# Side-chain requirements of a minibinder against an IS3 family transposase

The target was an IS3 family transposase from Bacilli, with the sequence: YKTFANVINRNWQTDTPLTKLTTDITYLPYGSHMLYLSTIMDTFNSEIIAYQLSDHPDTRLAVDTLNQLPTLPDNVTLHSDQGSTYTSLEFFDLARQKGITRSMSRKGTPADNAPIESFHSSLKSETFYHQIEPKGSRSIVIETVQNYIQFWNNTRIFTKLGNQSPVQYRES

The starting design was an 80-residue minibinder: DEFRVEVKMSFSEEENPLLKLTFYKDGKFFFGVAELLEDKSIEYGIPFASKIVSKEELEKVLEKQKEVAKEVFEEWLKSQ

Here is the predicted structure of the unmutated complex.
Amino acid sequence: YKTFANVINRNWQTDTPLTKLTTDITYLPYGSHMLYLSTIMDTFNSEIIAYQLSDHPDTRLAVDTLNQLPTLPDNVTLHSDQGSTYTSLEFFDLARQKGITRSMSRKGTPADNAPIESFHSSLKSETFYHQIEPKGSRSIVIETVQNYIQFWNNTRIFTKLGNQSPVQYRES
Amino acid sequence: DEFRVEVKMSFSEEENPLLKLTFYKDGKFFFGVAELLEDKSIEYGIPFASKIVSKEELEKVLEKQKEVAKEVFEEWLKSQ
Repeated sequence: YKTFANVINRNWQTDTPLTKLTTDITYLPYGSHMLYLSTIMDTFNSEIIAYQLSDHPDTRLAVDTLNQLPTLPDNVTLHSDQGSTYTSLEFFDLARQKGITRSMSRKGTPADNAPIESFHSSLKSETFYHQIEPKGSRSIVIETVQNYIQFWNNTRIFTKLGNQSPVQYRES
Repeated sequence: DEFRVEVKMSFSEEENPLLKLTFYKDGKFFFGVAELLEDKSIEYGIPFASKIVSKEELEKVLEKQKEVAKEVFEEWLKSQ
């Protein structure tokens, strides 16, 4: 297993896209089943730039999400927690191949990864997951997540972005 | 009751018809989803809105979602 220092150390501010990224996996229950959502956020504008849904919270999920990223510029830092998917050799090798500098939260310290934790919390609270789970409808969960990410990136307004959406801010 | 509605159909992994619905009213967007199951019943997601909305307003969107989904799925079934 490979772990890394907390290089980000809660210093998320950047003036340039694709320099400070964060990733995490959250769970989405539906009936007696579970889906897992892996996301990558660019902390430049809080944009979700990759995501993947799976029935399994495994290294494949994290690897498939990372493989959605475009060719990255030099000096990109990717932050995660110390979950087994992110400490795996396969994830280490892929990040290294992409030229990524790794950063990790301290053990049991979710506040070290607050931006992506905040996104997942917003997704759950603004959709039906805080009150009512979908009954056994995997497709409803998938479409809801897709719709929410499109809304987050293109429509949701953030005061910190000058009352613009993540995409509007990036393109301004 | 005066929502403008956009509907896109896709299919689930089980090949059930699946609707992505977008409702527009008074500068607000609501995102909904519906799936036609094998037994011909319809499952609905609870819509989420672009802004904080009242319970009454959400209930109106839920009713509109049911109305639109039923019409679209009935037309789909006729075409099969």

All structures and binding effects described here were computed, not measured, and may be mistaken.

## The binder's sheet and its polar contacts

The first variant introduced Glu43Lys into the binder's fourth strand, where the glutamate only grazed target Lys135 and Ile140. Carrying this edit, the binder was predicted to bind about as well as the starting design, which remained the current lead. The lysine formed a hydrogen bond to the backbone of target Lys135, but the cost of ordering so flexible a side chain may have offset it.

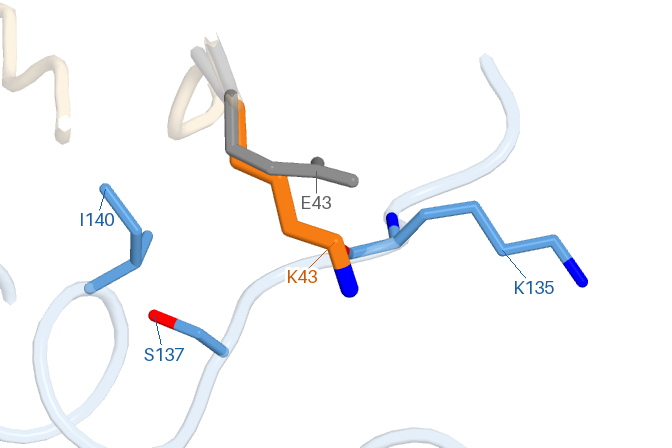
Glu43Lys beside target Lys135, Ser137 and Ile140, with the old side chain in gray, the new one in orange and target residues in blue. Only one of the repeated predictions is pictured each time, with dashes for its possible hydrogen bonds; the text counts only contacts that most of the models share.

Lys20Arg altered a second-strand residue that rested against target Asn147. The calculations suggested that binding was essentially unchanged, and the edit was not retained. Arginine made a salt bridge with target Glu143 and a hydrogen bond to target Asn147, gains that were perhaps cancelled by the need to strip water from a charged group.

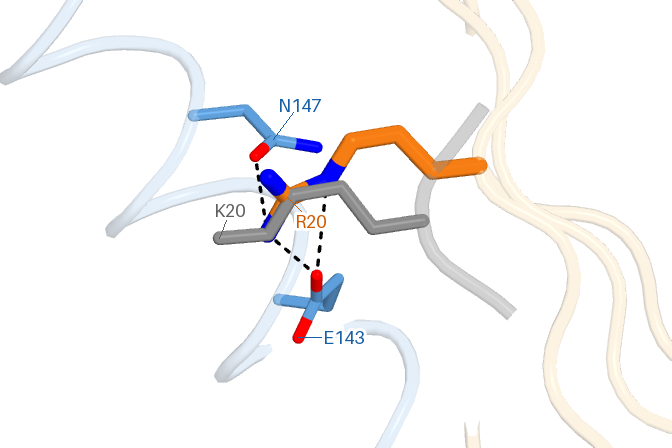
Lys20Arg with target Glu143 and Asn147.

Lys20Asn replaced the same lysine, lying against target Asn147, with a short, neutral amide. This variant showed improved predicted binding and became the current lead. The asparagine hydrogen-bonded to target Glu143 and Asn147 and also packed against the glutamate. Since arginine had reached the same partners, the advantage probably lay in doing so with a compact side chain that had less freedom to lose.

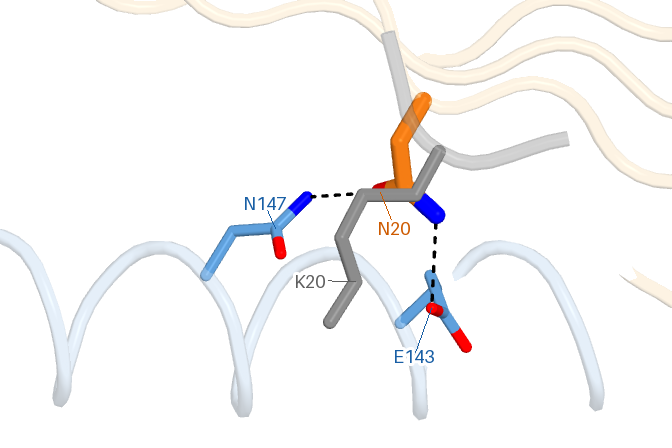
Lys20Asn with target Glu143 and Asn147.

In the third strand, Glu35Ser shortened a residue that hydrogen-bonded to target Ser137 and lay against target Ile140. With this edit, the binder was expected to bind less well than the current lead, so glutamate was kept. Serine, apparently too short, lost the hydrogen bond and only brushed the isoleucine. Binder Glu43 gained contacts with target Ile140 and the backbone of target Ser137, but these evidently did not compensate.

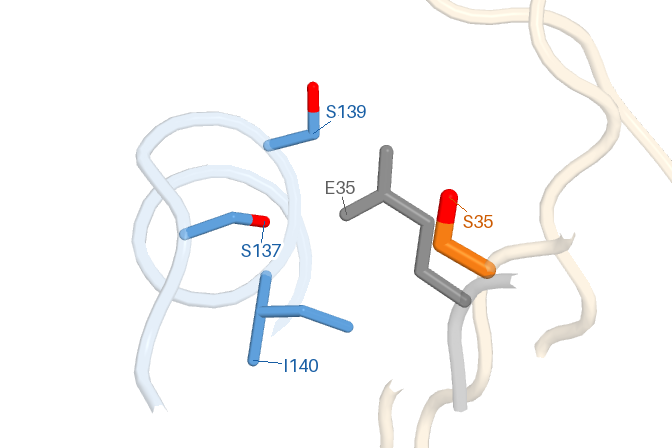
Glu35Ser with target Ser137, Ser139 and Ile140.

## The rim of the interface and the binder's helix

Ala49Leu enlarged a binder loop residue in marginal contact with target Phe151. The prediction was that it weakened binding, and it was discarded. Leucine engaged the ring no more closely than alanine had, while binder Glu43 gained a hydrogen bond to the backbone of target Ser137. These contacts did not explain the loss.

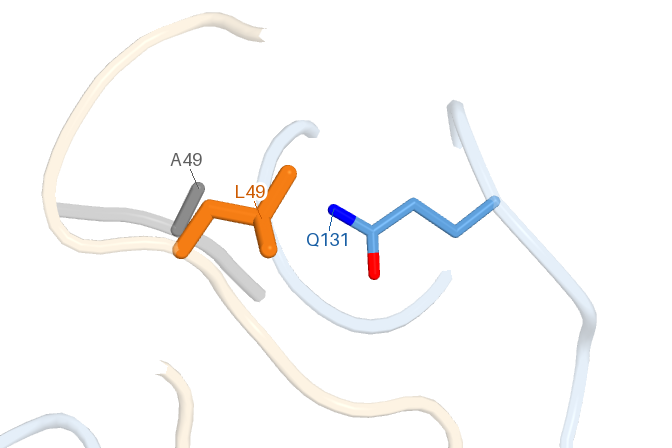
Ala49Leu with target Gln131.

Glu15Asp shortened a second-strand residue that had no persistent contact with the target. The variant showed about the same modelled binding as the current lead and was not adopted. Aspartate likewise found no partner, as was reasonable for an edit that preserved charge outside the contact surface.

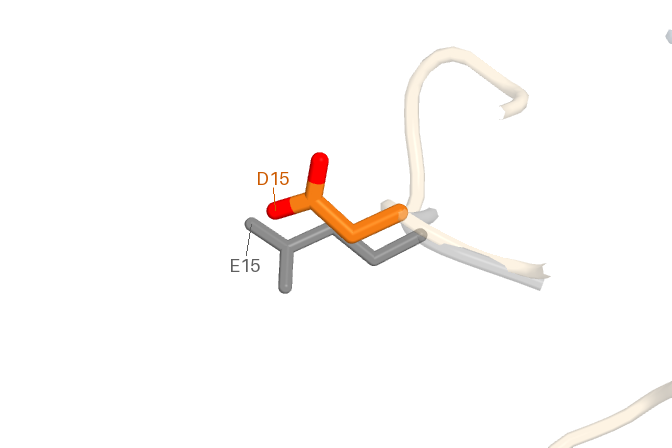
Glu15Asp, with no target residue near enough to be drawn.

Glu59Asp and Gln65Glu were made together in the binder's helix, where neither original residue touched the target steadily. Carrying both, the binder was predicted to bind better, and it became the current lead, with Lys20Asn still in place. Neither new residue made a lasting contact, so the interface offered no direct explanation. The added negative charge or an effect on the helix might have contributed, but neither edit could be credited separately.

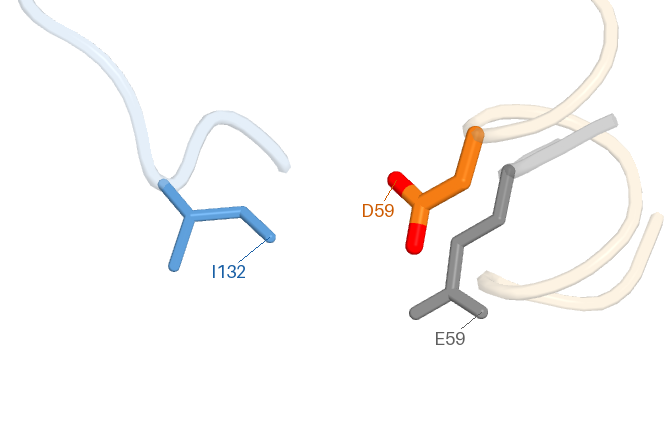
Glu59Asp with target Ile132.

## The face opposite target Glu143

Asn20Leu was combined with Gly45Met. The binder's asparagine had hydrogen-bonded to target Glu143 and Asn147, whereas its loop glycine had only skimmed target Ile140. The calculations indicated that the pair greatly weakened binding, and both edits were dropped. No reliable bound arrangement emerged from which to read new contacts. Leucine cannot make the amide's hydrogen bonds, and methionine may have crowded or stiffened the loop, but their effects could not be separated.

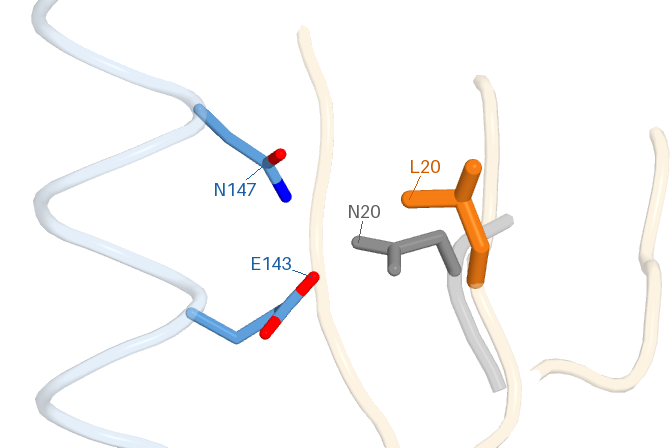
Asn20Leu, overlaid on the earlier design's pose, with target Glu143 and Asn147.

Leu18Tyr put an aromatic ring in place of a second-strand leucine that leaned on target Glu143. The variant showed sharply reduced predicted binding and was set aside. It could not be placed on the target with confidence, so the cause remained uncertain, although the larger, rigid ring may not have fitted between the sheet and the target helix.

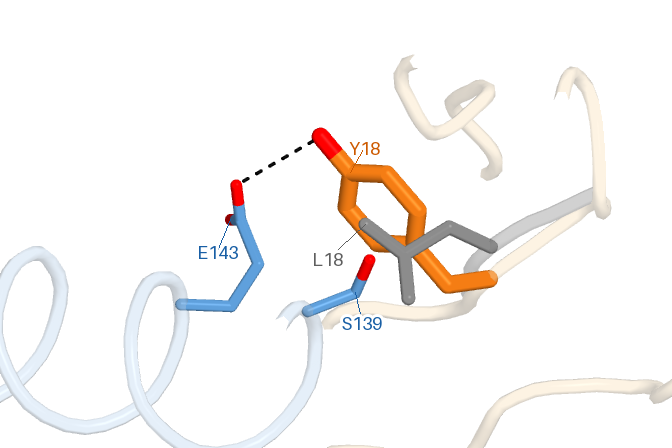
Leu18Tyr with target Ser139 and Glu143.

## The binder's loop near target Phe151 and the periphery

Ser50His changed a small loop residue that sat against target Phe151. With histidine there, the binder was expected to bind far worse than the current lead, and serine was retained. The new side chain still packed against the same phenylalanine, so the contacts did not account for the decline. Its bulk may have strained the loop.

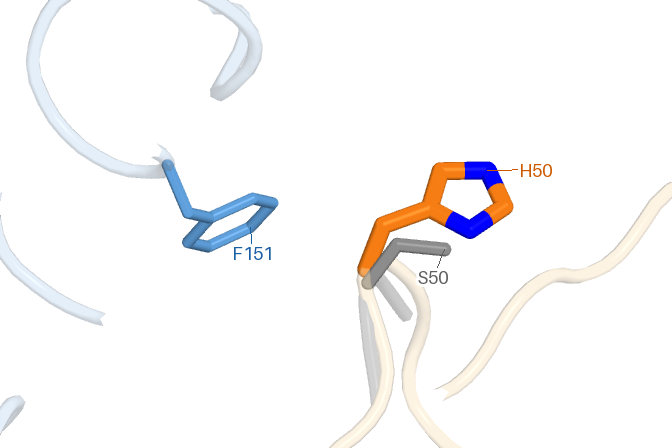
Ser50His with target Phe151.

In the same loop, Phe48Leu replaced a ring nestled among target Thr127, Thr144, Asn147, Tyr148 and Phe151. The prediction was that the edit severely weakened binding, and it was rejected. The modelled complex was too uncertain to assign contacts. Leucine is hydrophobic but smaller and not flat, and it probably could neither fill this pocket nor meet its aromatic walls as phenylalanine did.

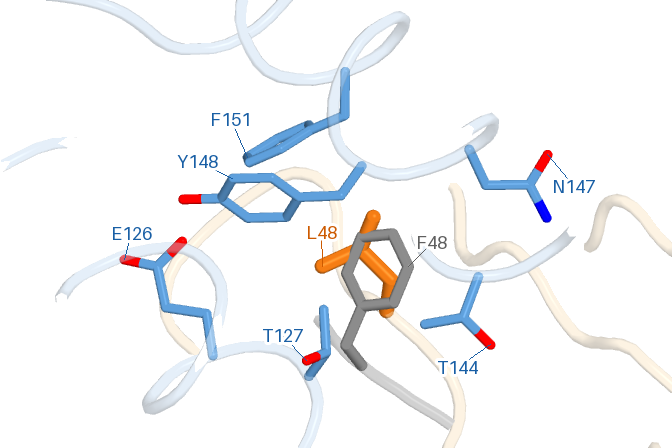
Phe48Leu with target Glu126, Thr127, Thr144, Asn147, Tyr148 and Phe151.

Glu15Asp was then made again, now alongside the helix edits, with the glutamate still lacking any steady target partner. The variant showed essentially unchanged computed binding, and the current lead stood. Aspartate again made no lasting contact, supporting the view that side-chain length mattered little here.

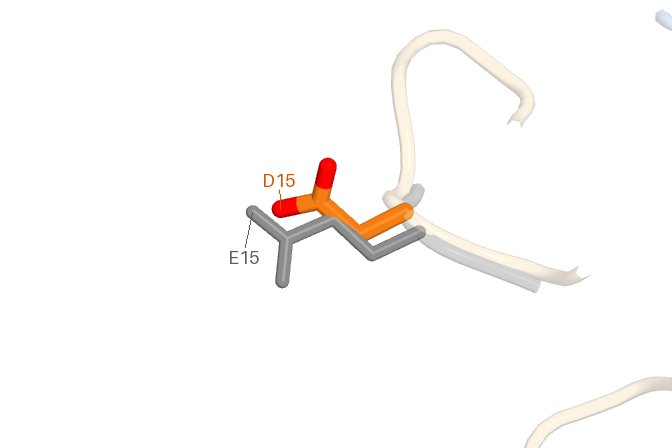
Glu15Asp, with no target residue within drawing distance.

Ile46Val trimmed a binder loop residue that, in the current lead, lay against target Gln131. Carrying valine, the binder was predicted to bind much as before, and the edit was not taken forward. Valine preserved the contact, suggesting that isoleucine's extra carbon contributed little.

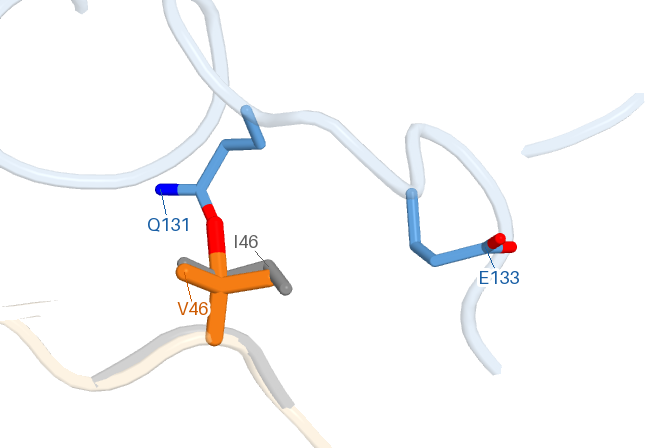
Ile46Val with target Gln131 and Glu133.

## The second and third strands along the target's helical surface

Phe31Val removed a third-strand ring that packed against target Phe151. The calculations suggested that it strengthened binding, and the variant became the current lead. Valine packed against target Asn147 instead, while binder Phe48 lost its contact with target Thr144 and binder Ser50 lost its contact with target Phe151. A smaller, β-branched residue may have suited the strand and let the sheet settle more comfortably, although the contacts alone did not explain the gain.

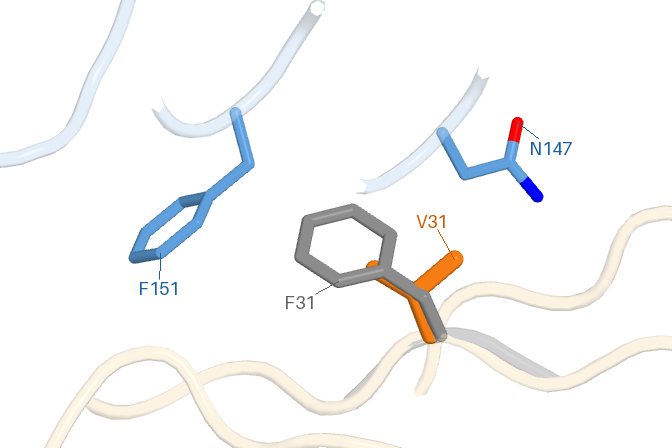
Phe31Val with target Asn147 and Phe151.

Leu18Ile exchanged the leucine resting on target Glu143 for its isomer. This variant showed reduced predicted binding, and leucine was kept. Isoleucine still touched that glutamate, but binder Asn20 no longer packed against it. Branching nearer the backbone may have disturbed the neighbouring side chain, which, together with the tyrosine result, pointed to a site sensitive to shape.

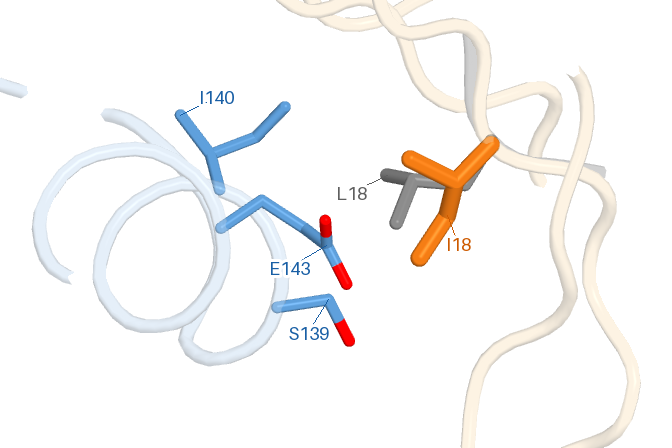
Leu18Ile with target Ser139, Ile140 and Glu143.

Glu35Tyr replaced the glutamate that hydrogen-bonded to target Ser137 and rested on target Ile140. With this edit, the binder was expected to bind far worse, and the current lead was unchanged. No dependable model of the complex was obtained. Since serine had also been unfavourable, the site probably relied on glutamate's combination of reach, a slender stem and a hydrogen-bond acceptor at the tip.

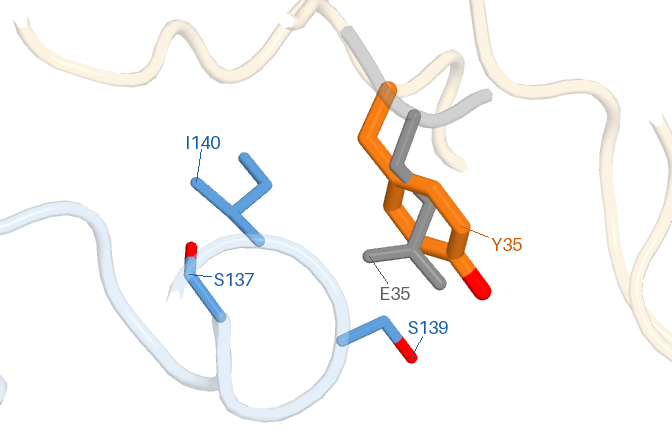
Glu35Tyr with target Ser137, Ser139 and Ile140.

Phe29Ile altered a third-strand ring that, in the current lead, lay across target Phe151 and Thr155. The prediction was that it greatly weakened binding, and it was not retained. Isoleucine lost the contact with target Phe151 and only grazed target Thr155, although binder Ser50 regained its contact with the former. The shorter side chain apparently could not span the surface that the ring had covered.

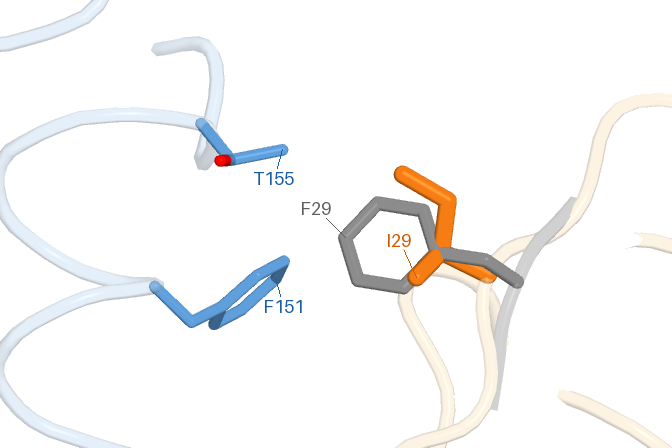
Phe29Ile with target Phe151 and Thr155.

## The interface as a whole

The best design carried Lys20Asn, Phe31Val, Glu59Asp and Gln65Glu. It was predicted to bind far better than the starting design, and its interface was modelled with confidence.

Its sequence was: DEFRVEVKMSFSEEENPLLNLTFYKDGKFFVGVAELLEDKSIEYGIPFASKIVSKEELDKVLEKEKEVAKEVFEEWLKSQ

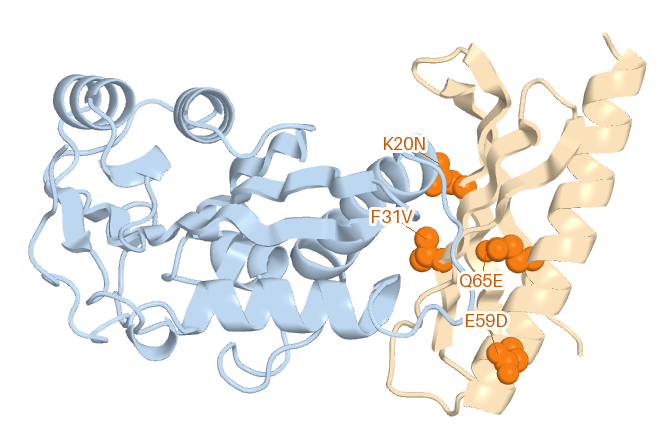
The final complex, with the target in pale blue, the binder in pale orange and side chains that differ from the start as orange spheres.

The predictions favoured a binder with aromatic rings at positions 48 and 29. Binder Phe48 sat among target Thr127, Asn147, Tyr148 and Phe151, and binder Phe29 covered target Phe151 and Thr155. Neither tolerated the aliphatic replacement tried, whereas binder position 31, against target Asn147, was better served by valine than by a ring.

Along the more polar part of the site, the predictions favoured a short amide at binder position 20, bridging target Glu143 and Asn147, with leucine beside it at position 18. They also favoured glutamate at binder position 35, reaching target Ser137 and Ile140. Binder Glu13 formed a salt bridge with target Arg138, binder Glu14 hydrogen-bonded to target Ser139, and binder Val33 lay against target Ile140 and Glu143, but these positions were never varied. Binder positions 15, 43 and 46 accepted the edits tried, and the helix edits were supported only as a pair.

The computed results argued against tyrosine or isoleucine at binder position 18, serine or tyrosine at 35, the bulkier residues tried at 49 and 50, and the combination of Asn20Leu with Gly45Met. Overall, they favoured side chains whose length and shape matched the local target surface over those that merely added contacts.